# Nanobody design against catechol-2,3-dioxygenase

The target is catechol-2,3-dioxygenase from Paenibacillus aquistagni.

Target sequence (possibly one domain): MLKIQHVHLLTDHLAKLEEFYGTQFGLPIVERQSQSFTVKAGRSYLTFSSTHISGDNPYYHFAFDIPSNKIKDAKSWLQSKAISLNVLPNHSVEFVSSSWNSTSIYFYDPAGNIVELIARHDLRNERDTSFNANHLLSISELGIVVPDVVGVTERLTRELSIQVYKGSVTENFAALGSVEGLLIFSEYDRVWLGSNKPARYFKTEVQLEGVRTGSYTISDLPYFLVCR

Starting nanobody (numbered sequentially, without an antibody scheme): QVQLVESGGGLVQAGGSLRLSCAASGYNVSKGHMGWFRQAPGKEREGVAAMLSGDGDTLYADSVKGRFTISRDKGKNTVYLQMDSLKPEDTATYYCAAVGVGAKPFGFSHWGQGTQVTVSS

The structures and binding effects described here are inferred by computation, and none has been measured.

1. Gly54→Tyr, in CDR2, gives a predicted loss against the baseline (the best design so far, here the starting nanobody). Gly54 only grazes the target's Thr170, Asn172, Phe173 and Arg190, and a bulky ring may not fit among them. The mutant cannot be placed reliably on the target, so crowding remains a guess.

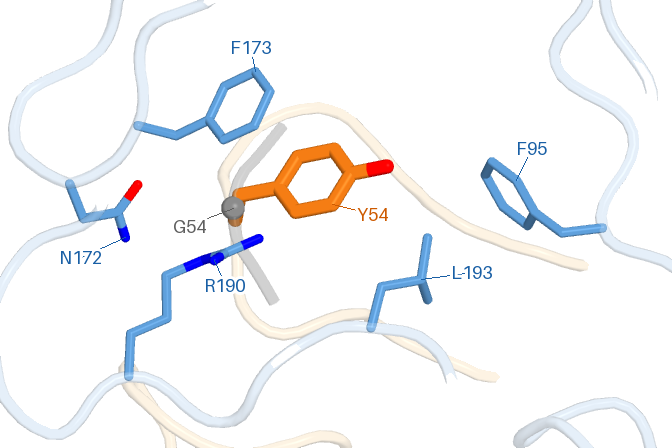
Gly54→Tyr near target Asn172, Phe173 and Arg190, with the old side chain in gray, the new one in orange and target residues in blue. Only one of the repeated predictions is pictured each time, with dashes for its possible hydrogen bonds; the text counts only contacts that most of the models share.

2. Ser53→Glu/Val99→Gln underperforms in silico and is dropped. In the baseline, Ser53 of CDR2 rests against target Arg190 and hydrogen-bonds to the backbone of Val191, while Val99 of CDR3 lies against target Asn196. Longer side chains could disturb either fit, but the mutant's binding mode is uncertain and neither swap is tested alone.

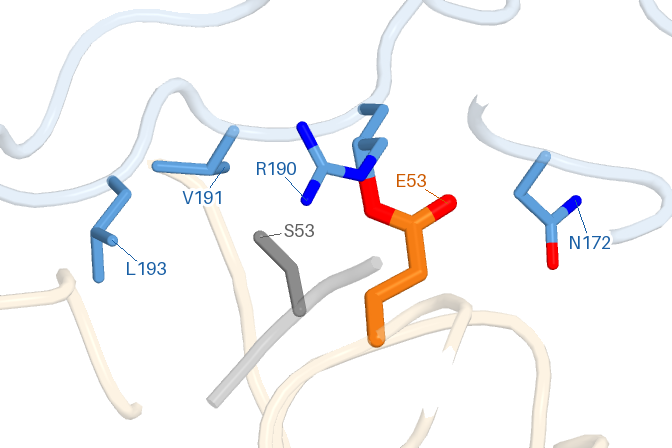
Ser53→Glu with target Asn172, Arg190, Val191 and Leu193.

3. Val101→Ile, in CDR3, leaves the prediction about level. Isoleucine keeps the contact with target Pro198 and also reaches Val191. Elsewhere, binder Asp55 and Asp57 lose touch with target Phe173 and Phe95, respectively, which may offset the added packing. The baseline keeps valine.

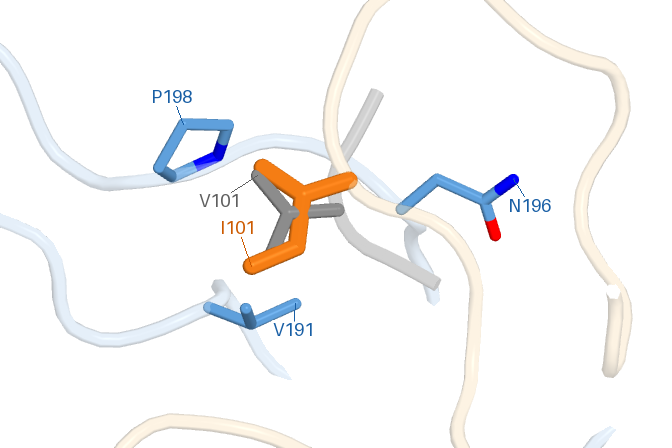
Val101→Ile with target Val191, Asn196 and Pro198.

4. Pro105→Val, also in CDR3, makes no appreciable difference in silico and is not kept. Either residue only brushes target Asn196, suggesting that this side chain contributes little. Binder Gly47 and Leu59 pick up contacts with target His91 and Leu88, while binder Leu52 leaves target Pro89.

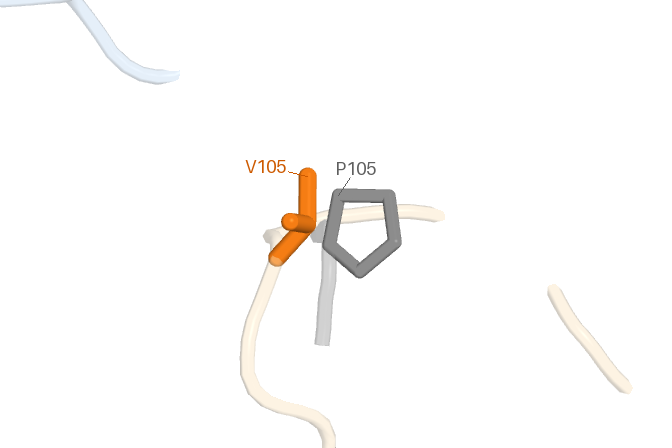
Pro105→Val, with no target residue near enough to be drawn.

5. Lys31→Phe/Asp57→His is less likely to bind, by the model, so the baseline stands. Lys31 of CDR1 forms a salt bridge with target Glu187, lies along Asp189 and Arg190, and hydrogen-bonds to the backbone of Tyr188. Asp57 of CDR2 touches target Phe95. Phenylalanine offers the acidic patch neither a charge nor a side-chain hydrogen bond, but with two swaps and no dependable modelled complex, the cause stays open.

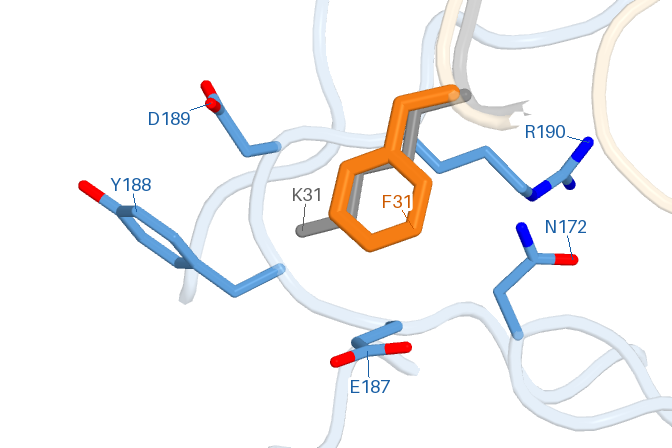
Lys31→Phe with target Glu187, Tyr188, Asp189 and Arg190.

6. Lys31→Val brings a large predicted loss and is discarded. The model finds no convincing placement for this mutant. Valine could in principle keep lysine's main-chain hydrogen bond to target Val191, but it cannot pair with Glu187 or donate a bond to Tyr188. This single swap suggests that lysine's reach and positive charge matter.

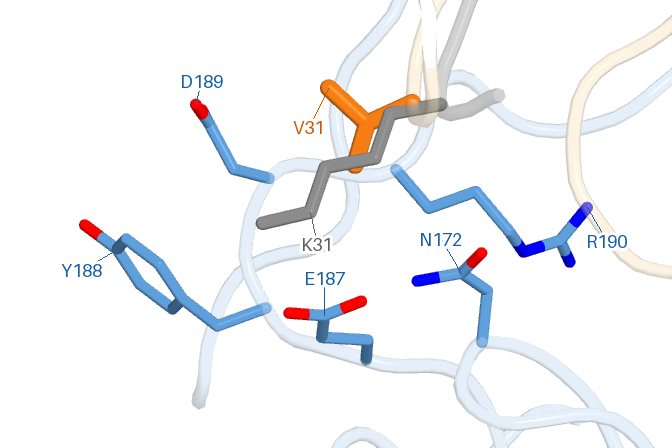
Lys31→Val with target Glu187, Tyr188, Asp189 and Arg190.

7. Lys31→Ala/Ser53→Asn underperforms the baseline in silico and is set aside. Alanine removes the charge facing target Glu187, and asparagine may be too large to copy serine's bond to the target backbone at Val191. No reliable complex emerges, and the two effects cannot be separated, though every mutant lacking Lys31 has fared worse.

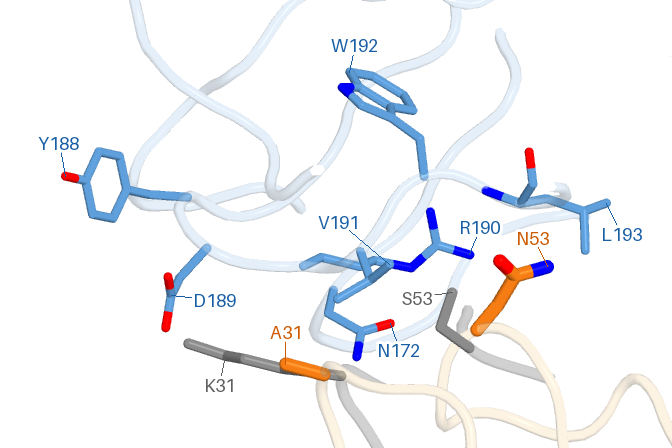
Lys31→Ala/Ser53→Asn with target Asn172 and the stretch from Tyr188 to Leu193.

8. Asp57→Leu/Ala103→Ser yields a predicted gain and becomes the baseline. In CDR2, Leu57 has no stable partner, whereas aspartate touched target Phe95. In CDR3, Ser103 keeps alanine's backbone hydrogen bond to target Asn196. Binder His33, in CDR1, adds a bond to the backbone of target Ser195. Removing a charge beside an aromatic ring may help, but the contacts at the swapped positions do not explain the gain, and neither swap can take sole credit.

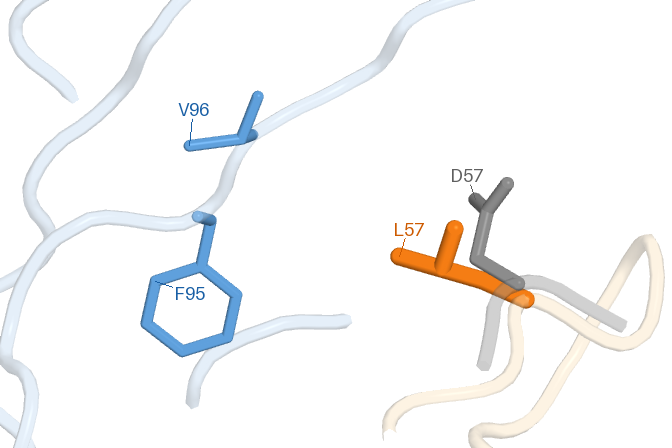
Asp57→Leu with target Phe95 and Val96.

9. With Phe108→Tyr, in CDR3, the nanobody is less likely to bind, by the model. Both rings sit against target Pro89, and the new hydroxyl hydrogen-bonds to its backbone. However, binder His33 loses its bond to the backbone of target Trp192. The new bond may not repay that loss or the cost of taking a hydroxyl out of water. Phe108 stays.

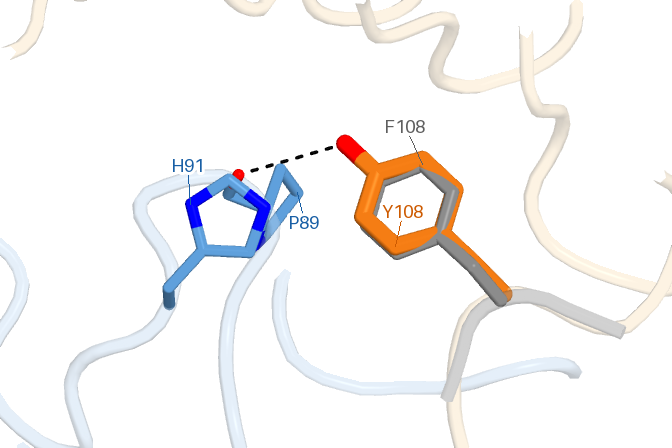
Phe108→Tyr with target Pro89 and His91.

10. Val101→Ile/Lys104→Glu/Phe108→Tyr, all in CDR3, comes out as a predicted loss and is not adopted. Ile101 again reaches target Val191, and binder Tyr108 again bonds to target Pro89. Glu104 bonds through its backbone to target Asn196, where lysine had no lasting contact. Binder His33 now touches target Pro89 but loses its bonds to Trp192 and Ser195, and binder Val99 leaves target Asn196. Both mutants carrying Phe108→Tyr disturb His33, which makes that swap a plausible cause.

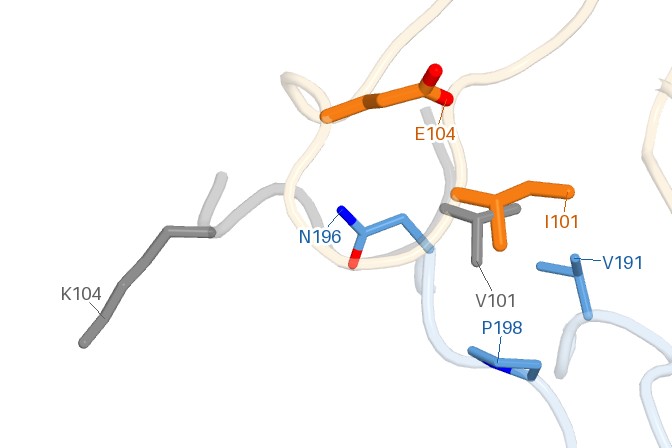
Val101→Ile/Lys104→Glu with target Val191, Asn196 and Pro198.

11. Val29→Phe/Gly100→Lys/Lys104→Glu outperforms in silico, and all three swaps enter the baseline. This time Glu104 forms a salt bridge with target Lys197. Position 29, in CDR1, has no consistent target contact before or after, and Lys100 in CDR3 only skims target Asn196, to which glycine made a backbone hydrogen bond. Binder Ser53 and Leu57 gain contacts with target Leu193, while binder His33 and Leu52 lose theirs with Leu193 and Phe95, respectively. The new charge pair is an attractive explanation, but no mutant isolates it.

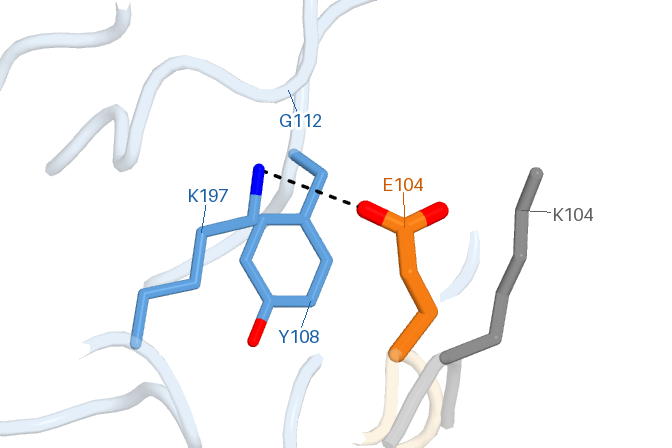
Lys104→Glu with target Tyr108, Gly112 and Lys197.

12. Leu52→Met, in CDR2, is more likely to bind, by the model, and is carried forward. Methionine lies against target Leu193 just as leucine does, while the backbones of binder Lys100 and Gly107 gain hydrogen bonds to target Asn196. A flexible, unbranched side chain may let the interface settle more closely, though any link to CDR3 is indirect.

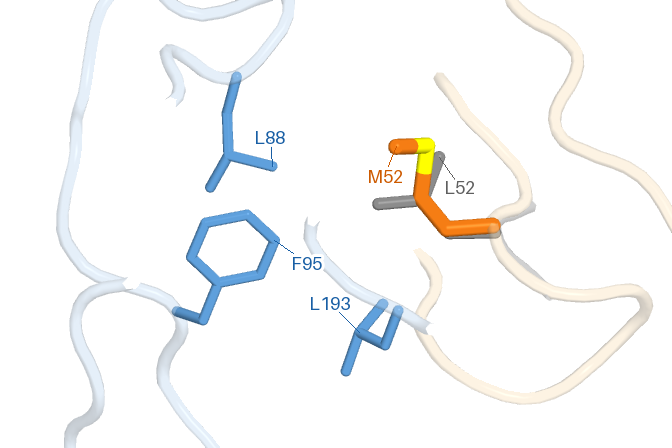
Leu52→Met with target Leu88, Phe95 and Leu193.

13. Val99→Thr/Glu104→Gln/Pro105→Thr is roughly neutral in silico, leaving the baseline unchanged. Within CDR3, Thr99 still touches target Asn196, and Gln104 stays against target Tyr108 but gives up the salt bridge with Lys197. The Thr105 backbone bonds to target Tyr108 as well as Asn196, and binder Phe106 gains packing with target Leu88 and Phe95. Binder His33 and Ser103 each lose a hydrogen bond. These shifts may cancel, so the salt bridge appears dispensable in this setting.

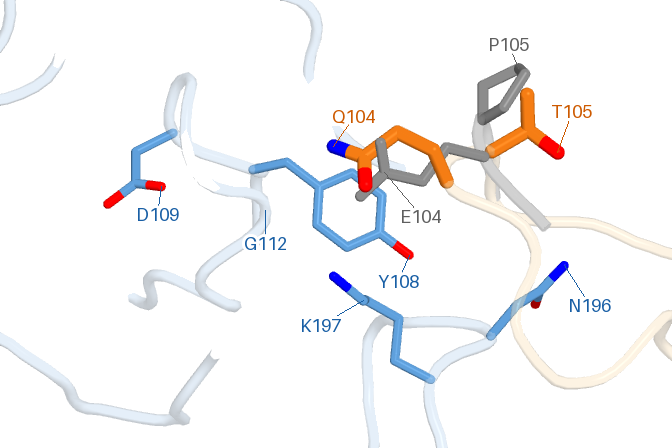
Glu104→Gln/Pro105→Thr with target Tyr108, Asn196 and Lys197.

14. Ala50→Gln/Glu104→Asp underperforms by a wide margin in silico and is rejected. In the baseline, Ala50 of CDR2 sits against target Pro89, and Glu104 reaches target Tyr108 and Lys197. Glutamine may crowd the proline, and aspartate keeps the charge but may fall short of the lysine. Without a trustworthy modelled complex or single swaps, either or both could be responsible.

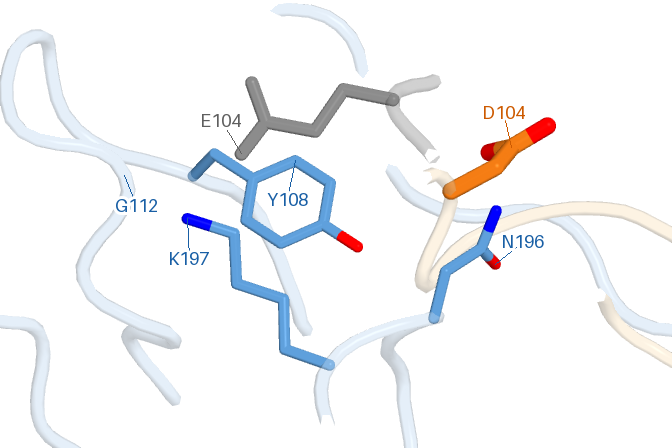
Glu104→Asp, laid onto the baseline's pose, with target Tyr108, Gly112, Asn196 and Lys197.

The best design overall is mutant 12, which carries Val29→Phe/Leu52→Met/Asp57→Leu/Gly100→Lys/Ala103→Ser/Lys104→Glu. It shows a large predicted gain over the starting nanobody, and its interface is modelled with confidence.

Final sequence: QVQLVESGGGLVQAGGSLRLSCAASGYNFSKGHMGWFRQAPGKEREGVAAMMSGDGLTLYADSVKGRFTISRDKGKNTVYLQMDSLKPEDTATYYCAAVKVGSEPFGFSHWGQGTQVTVSS

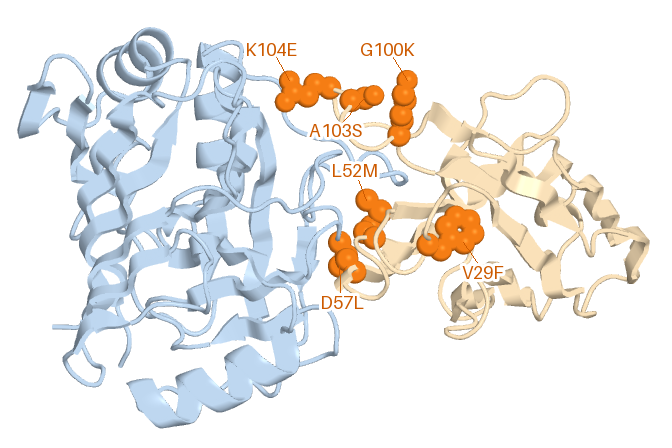
The final complex, with the target in pale blue, the binder in pale orange and side chains that differ from the start as orange spheres.

The predictions favor a binder that grips the target from Glu187 to Pro198. In CDR1, this means a long, positive Lys31 facing target Glu187, with His33 bonding to the target backbone at Trp192 and Ser195. In CDR2, it means a small, polar Ser53, with hydrophobic Met52 and Leu57 against target Leu193. CDR3 surrounds target Asn196 with backbone hydrogen bonds, so its shape probably matters more than some of its side chains, and positions 101 and 105 tolerate modest swaps. Glutamate at binder position 104 suits target Tyr108 and Lys197, although glutamine does about as well alongside other swaps. The target loop from Asn86 to Pro89 is met by the binder's nonpolar Phe37, Ala50, Leu59, Phe106 and Phe108.

The predictions argue against replacing Lys31 or putting tyrosine at binder position 54 or 108. Larger side chains at 50 and 53, glutamine at 99 and aspartate at 104 also look unfavorable, though that evidence comes only from combined swaps.